The target was a group 1 truncated hemoglobin from unclassified Alphaproteobacteria.

Target sequence: MPNQGQTLFERIGGEFTINAVVDEFYDRVLNDDRINYFFDNISMDMQIRKLKVFLKLAFEEQKTYPSFEMRKAHAPLVERGLNDTHIDILLEHMTQTLKIHKVPLDVIEETINKIEKYRDDVLNR

Starting nanobody, numbered sequentially along the chain: QVQLQESGGGLVQAGGSLRLSCAASAAISRFFFVGWYRQAPGKERAAAAAAIGPSIEYAADSVKGRFTISRDNAKNTVYLQMNSLKPEDTAVYYCAASSLRRGSYDYWGQGTQVTVSS

The two are predicted to dock like this:
């Protein structure tokens, strides 16, 4: 059996796949009326770039994004009502996007679990 | 601690069907991932099918079109309907679940044997 000592970044398909996944993810999110209002009047090019950097760091052996920065970035959204339901919606979109890009289930699970570790920081709690 | 209990395994002829059940000791709606993994003799455990969030279904390529996963939240049970079974589907099937909120770790059942004879 080939040994799969690859990082999560490599197993998800590297930078090319991450770029495609992030683009598809935001397309889905911006077309979802349950959550898209959180993205009014902000630069989507900047948000896309930030998520690409975040995923690359999360998947390449770097295990933590600073909690303070995560909380600071999302605190205004929490004041506008960002809550657990919205996080669940975002994770569902990410999962579907990974599935469409043929990412295996074990890699999807690992990816979603890494993102989920930031839920409390995102919700500033 | 959540417990998962599989049932419905057994011996079946190729081309036949089985329905596996996985009873959970807590509400299955709390799990973001609920699914079935299988381990054939001499192989690593691999995902067969999963329900993800309220509406997403995943199936490995080897079982697409043949296996269907479903949830019954009222019974706290997850089902795997396996149709058109092949000898290659012979494996121990494990129910697994993951809650993403508080206390989120993989929960695994004990496994149920499915044997498909030719």
């Amino acid at each position: 059996m080939p040994n799969q000592g690859q990082t999560l970044f490599e197993r998800i398909g590297g930078e090319f796949t991450i770029n495609a996944v992030v683009d598809e993810f935001y397309d889905r999110v911006l077309n979802d009326d349950r959550i898209n209002y959180f993205f009014d009047n902000i630069s989507m090019d900047m948000q896309i770039r930030k998520l690409k950097v975040f995923l690359k760091l999360a998947f390449e052996e770097q295990k933590t994004y600073p909690s303070f920065e995560m909380r600071k970035a999302h605190a205004p959204l929490v004041e506008r009502g960002l809550n657990d339901t919205h996080i669940d919606i975002l994770l569902e979109h990410m999962t579907q996007t990974l599935k469409i890009h043929k990412v295996p289930l074990d890699v999807i699970e690992e990816t979603i679990n890494k993102i989920e570790k930031y839920r409390d920081d995102v919700l500033n709690r | 601690q959540v417990q998962l209990q599989e049932s419905g395994g057994g011996l079946v002829q190729a081309g036949g069907s089985l329905r596996l059940s996985c009873a959970a000791s807590a509400a299955i709606s709390r799990f973001f991932f609920v699914g079935w993994y299988r381990q054939a003799p001499g192989k690593e455990r691999a995902a067969a099918a999963a329900a993800i969030g309220p509406s997403i279904e995943y199936a490995a390529d080897s079982v697409k079109g043949r296996f269907t996963i479903s949830r019954d939240n009222a019974k706290n049970t997850v089902y795997l309907q396996m149709n058109s079974l092949k000898p290659e589907d012979t494996a121990v099937y494990y129910c697994a679940a993951s809650s993403l909120r508080r206390g989120s770790y993989d929960y695994w059942g004990q496994g149920t044997q499915v044997t498909v004879s030719s």

All structures and binding changes described here were computed predictions, not measurements.

The first mutant carried S99E, in the binder's CDR3, where Ser99 had made no stable contact with the target. The S99E form was predicted to grip the target more tightly than the starting nanobody. The glutamate formed no lasting contact either, so the contacts did not explain the gain. This mutant became the working design.

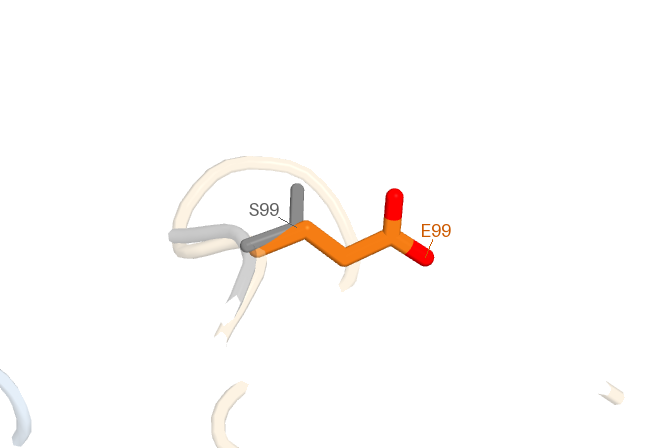
The S99E site, with the old side chain in gray and the new one in orange; target residues, blue in these close-ups, are too distant to appear here. Each close-up shows one of several predicted models, with close polar atoms joined by dashes; the text follows the consensus of the predictions, so the two can differ.

The edit F32L fell in CDR1, where Phe32 rested against Leu91, Glu92 and Ile112 of the target. In short, the prediction for F32L was much worse binding. The mutant could not be placed on the target with confidence. Leucine is hydrophobic but smaller than phenylalanine and lacks its flat ring, so it probably could not cover the same patch. Phe32 was retained.

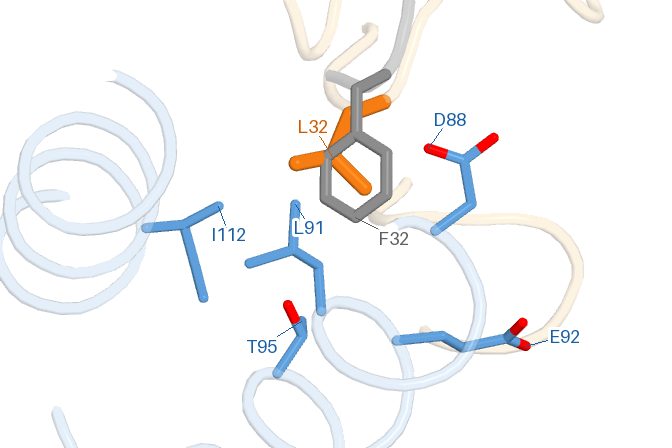
The F32L edit beside target residues Asp88, Leu91, Glu92, Thr95 and Ile112.

In CDR3, L100A shortened a leucine that lay against the target's Ile112 and Glu116. The binder with L100A was a far weaker predicted hit than the working design. No reliable binding pose emerged. Alanine's lone methyl group would probably fall short of Ile112 and the carbon stem of Glu116, leaving a gap where leucine had buried nonpolar surface. The edit was dropped.

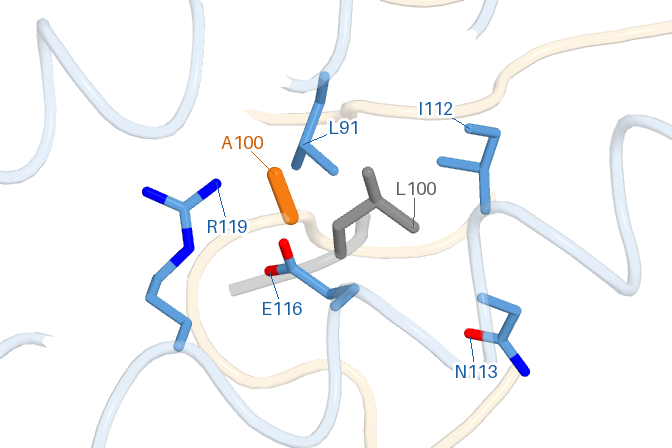
The L100A edit with target residues Leu91, Ile112, Asn113, Glu116 and Arg119.

The edit F33L replaced the CDR1 ring that pressed against Glu109 and Ile112 of the target. Versus the working design, the F33L mutant was predicted to be much the weaker binder. Its position on the target was uncertain. As at position 32, hydrophobicity alone seemed insufficient, and the breadth of the ring probably mattered. Phe33 stayed, one of three binder side chains gathered around the target's Ile112.

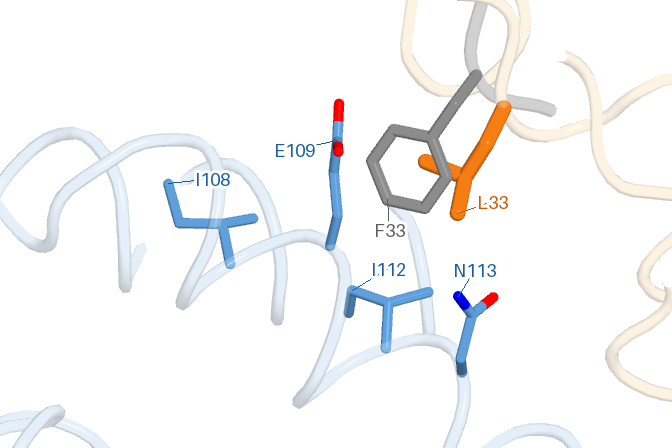
The F33L edit with target residues Ile108, Glu109, Ile112 and Asn113.

In CDR2, S55G removed a serine side chain that only grazed the target's Glu92. With S55G, the binder ranked below the working design in predicted binding. It had no well-defined pose. So slight a contact hardly explained the loss, although glycine's extra backbone freedom may have loosened the loop. The edit was not kept.

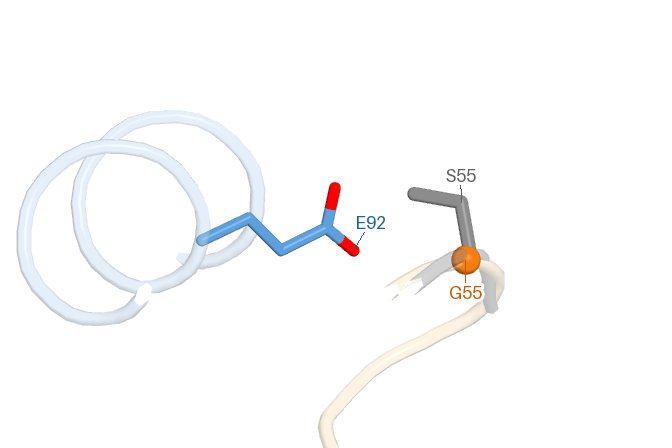
The S55G edit near the target's Glu92.

The edit S55D put an aspartate in place of the same serine at the edge of Glu92. In terms of predicted binding, S55D made the binder inferior to the working design. The aspartate held no steady contact with the target, perhaps because its negative charge was unwelcome near a glutamate. Taken together, the two mutants suggested that a small, uncharged polar side chain suited this spot, and Ser55 remained.

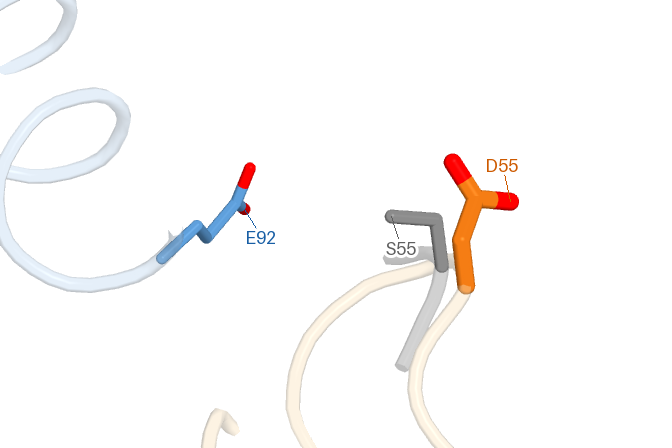
The S55D edit near the target's Glu92.

The edit S104L changed a CDR3 serine that had no consistent contact with the target. The S104L form was predicted to grip the target far more tightly than the working design. The new leucine settled against the target's Asn113. Elsewhere, the binder's Tyr58 gained a contact with Lys99 and a hydrogen bond to the backbone of Val103. Leucine's greater reach probably extended the interface and helped seat the whole nanobody, so the benefit may not have been purely local. S104L joined S99E in the working design.

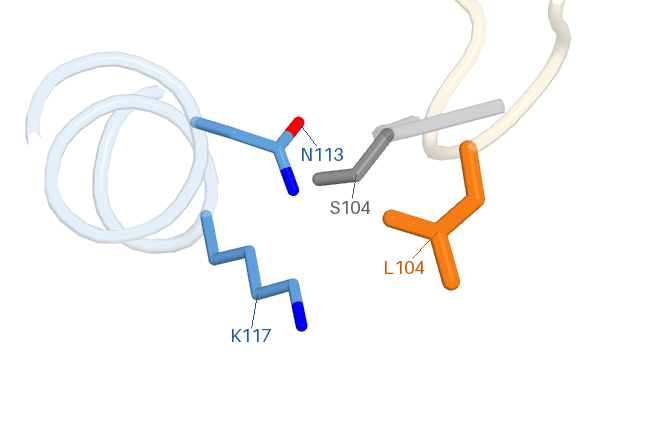
The S104L edit with target residues Asn113 and Lys117.

The edit Y58F removed the hydroxyl from Tyr58 in CDR2, a residue that lay against the target's Lys99, Leu105 and Ile108 and hydrogen-bonded to the Val103 backbone. Put briefly, Y58F was expected to bind much worse. The prediction gave no dependable pose. Since the two side chains differ only by the hydroxyl, its hydrogen bond was probably an important anchor. The tyrosine was kept.

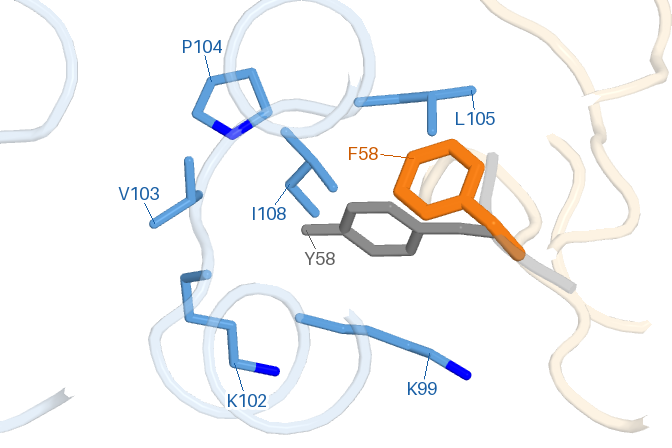
The Y58F edit with target residues Lys99, Lys102, Val103, Pro104, Leu105 and Ile108.

The edit F32W enlarged the CDR1 ring that sat on the target's Leu91, Glu92 and Ile112. The binder with F32W came out as a weaker predicted hit than the working design. Tryptophan kept Leu91 and reached Asp88, but lost Glu92 and Ile112. Across the interface, the binder's Tyr58 let go of Lys99, Val103 and Ile108, while its Lys64 came close to the like-charged target Lys102. New contacts from binder Ile52 to Leu105 and from binder Ser55 to Glu92 evidently did not compensate. The larger ring seemed to shift the nanobody, and phenylalanine, intermediate in size between leucine and tryptophan, stayed in place.

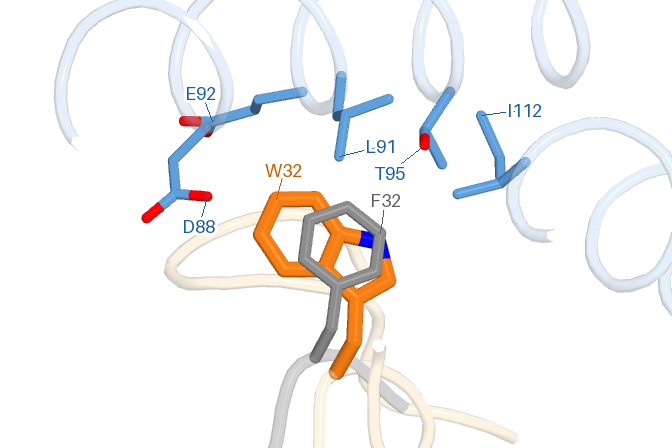
The F32W edit with target residues Asp88, Leu91, Glu92, Thr95 and Ile112.

In CDR2, P54R replaced a proline that leaned on the target's Glu92. Against the working design, the P54R mutant was predicted to be the stronger binder. Arg54 made both a backbone hydrogen bond and a salt bridge with Glu92, although it also approached the positive charge of the target's Arg34. Proline has no backbone NH to donate, so the gain could have come from freeing that group, from the charge pair, or from both. P54R was added to the working design.

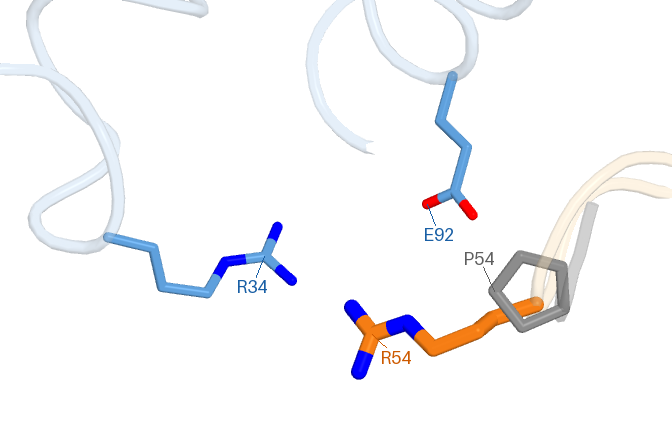
The P54R edit with target residues Arg34 and Glu92.

The edit I52G stripped away the CDR2 side chain that rested on the target's Thr95. With I52G, the binder fell far below the working design in predicted binding. No convincing pose was found. Glycine probably left a hollow over Thr95 and may also have made the loop more flexible. The edit was discarded.

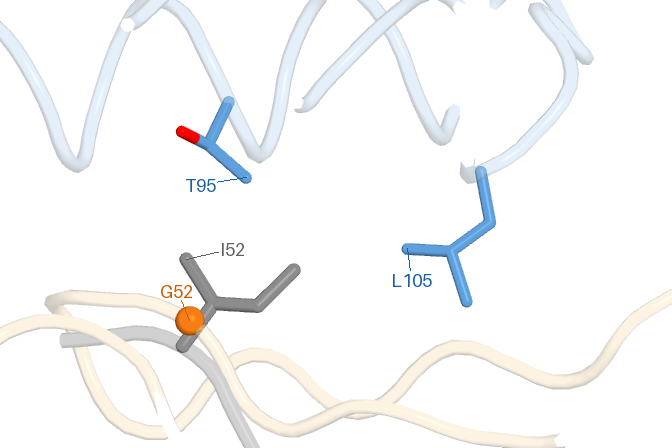
The I52G mutant laid onto the earlier design's pose, with target residues Thr95 and Leu105.

The edit I52V shortened the same isoleucine over Thr95 by one carbon. For binding the target, I52V was predicted to leave the binder inferior to the working design. Valine still touched Thr95, and the binder's framework residue Tyr37 gained packing against Glu109. The loss was smaller than with glycine, which suggested that the fit depended on how much hydrophobic bulk filled this space. Ile52 was retained.

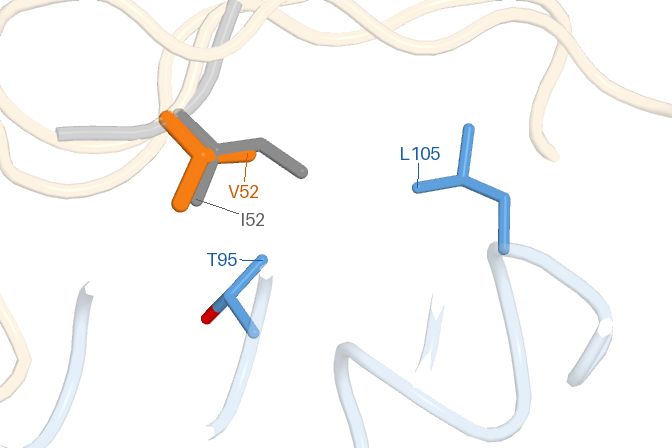
The I52V edit with target residues Thr95 and Leu105.

Y58F was then tried in the design containing Arg54, where Tyr58 still met the target's Lys99, Leu105 and Ile108 and bonded to the Val103 backbone. This Y58F form was predicted to grip the target far less tightly than the working design. This time a pose was obtained, in which phenylalanine preserved all three packing contacts and lacked only the hydrogen bond. That pointed more directly to the hydroxyl as the reason for tyrosine's advantage, and Tyr58 stayed.

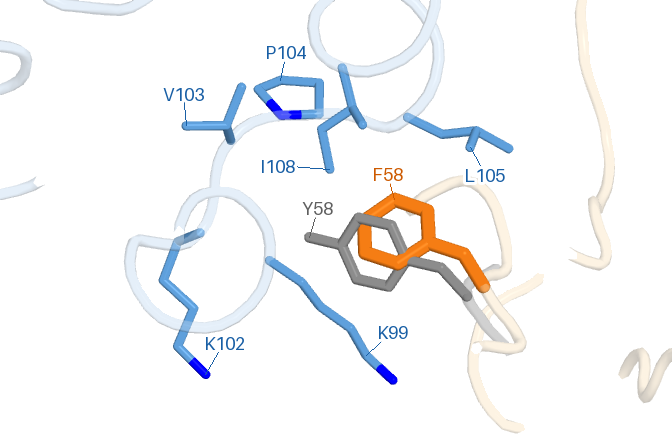
The Y58F edit in the Arg54 design, with target residues Lys99, Lys102, Val103, Pro104, Leu105 and Ile108.

F32L was also revisited in this background, with Phe32 still covering the target's Leu91, Glu92 and Ile112. The forecast for F32L, in brief, was much worse binding. Once more the mutant had no trustworthy pose. The contacts gained through positions 54 and 104 apparently could not stand in for the ring, and the edit was set aside.

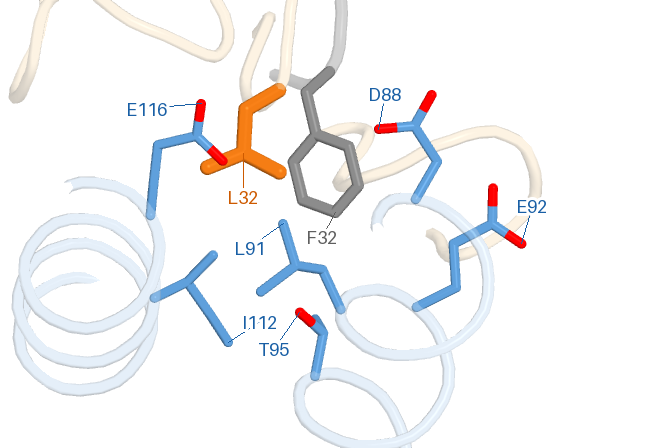
The F32L edit with target residues Asp88, Leu91, Glu92, Thr95, Ile112 and Glu116.

The edit L104S restored serine in CDR3, where Leu104 now lay against the target's Glu109 and Asn113. The binder with L104S was a much weaker predicted hit than the working design. Serine made no persistent contact, and the binder's Tyr58 lost its hold on Lys99, Val103 and Ile108. In the altered pose, binder Phe33 touched Leu105, binder Arg102 touched Asp120, and binder Lys64 neared the target's Lys102. This largely mirrored S104L and supported the inference that leucine helped position the distant Tyr58. Leu104 was kept.

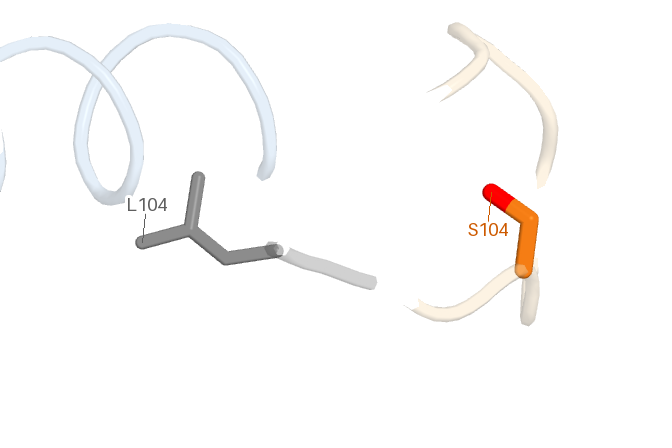
The L104S site, with the old binder laid onto the new pose and no target residue near enough to be drawn.

The edit R54N replaced the CDR2 arginine that held the target's Glu92 by a salt bridge and a backbone hydrogen bond while lying near Arg34. Versus the working design, the R54N mutant was predicted to be about an equally good binder. Asparagine kept the backbone hydrogen bond and packed against Glu92, losing both the salt bridge and the like-charge encounter. The shared backbone bond was thus the likelier source of the advantage over proline, though arginine's attraction and repulsion may simply have cancelled. The working design kept Arg54.

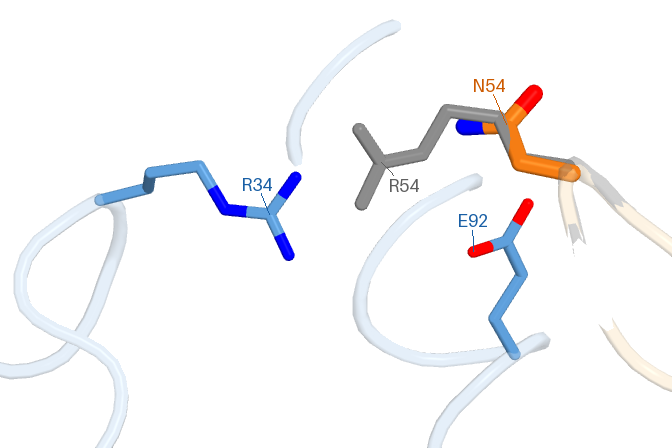
The R54N edit with target residues Arg34 and Glu92.

The best design overall combined P54R, S99E and S104L. It was predicted to bind far better than the starting nanobody, with moderate confidence in the modelled interface.

Final sequence: QVQLQESGGGLVQAGGSLRLSCAASAAISRFFFVGWYRQAPGKERAAAAAAIGRSIEYAADSVKGRFTISRDNAKNTVYLQMNSLKPEDTAVYYCAASELRRGLYDYWGQGTQVTVSS

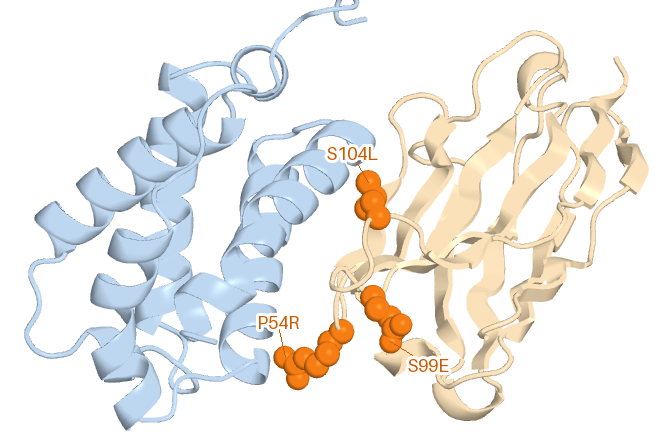
The final complex, with the target in pale blue, the binder in pale orange and the side chains that differ from the start as orange spheres.

The predictions favored a binder that covered the target's helical face around Leu91, Thr95 and Ile112 with closely fitted hydrophobic side chains: phenylalanine at binder positions 32 and 33, isoleucine at 52 and leucine at 100. They also favored leucine at 104, against Glu109 and Asn113, and tyrosine at 58, with its ring against Lys99, Leu105 and Ile108 and its hydroxyl available to the Val103 backbone. Near the target's Glu92, they preferred serine at 55 and a residue at 54 able to donate a backbone hydrogen bond, with arginine and asparagine serving about equally. Glutamate was favored over serine at 99, for no evident structural reason. The changes to avoid were shrinking any of these hydrophobic side chains, enlarging Phe32 to tryptophan, removing the Tyr58 hydroxyl, and placing glycine or aspartate at 55.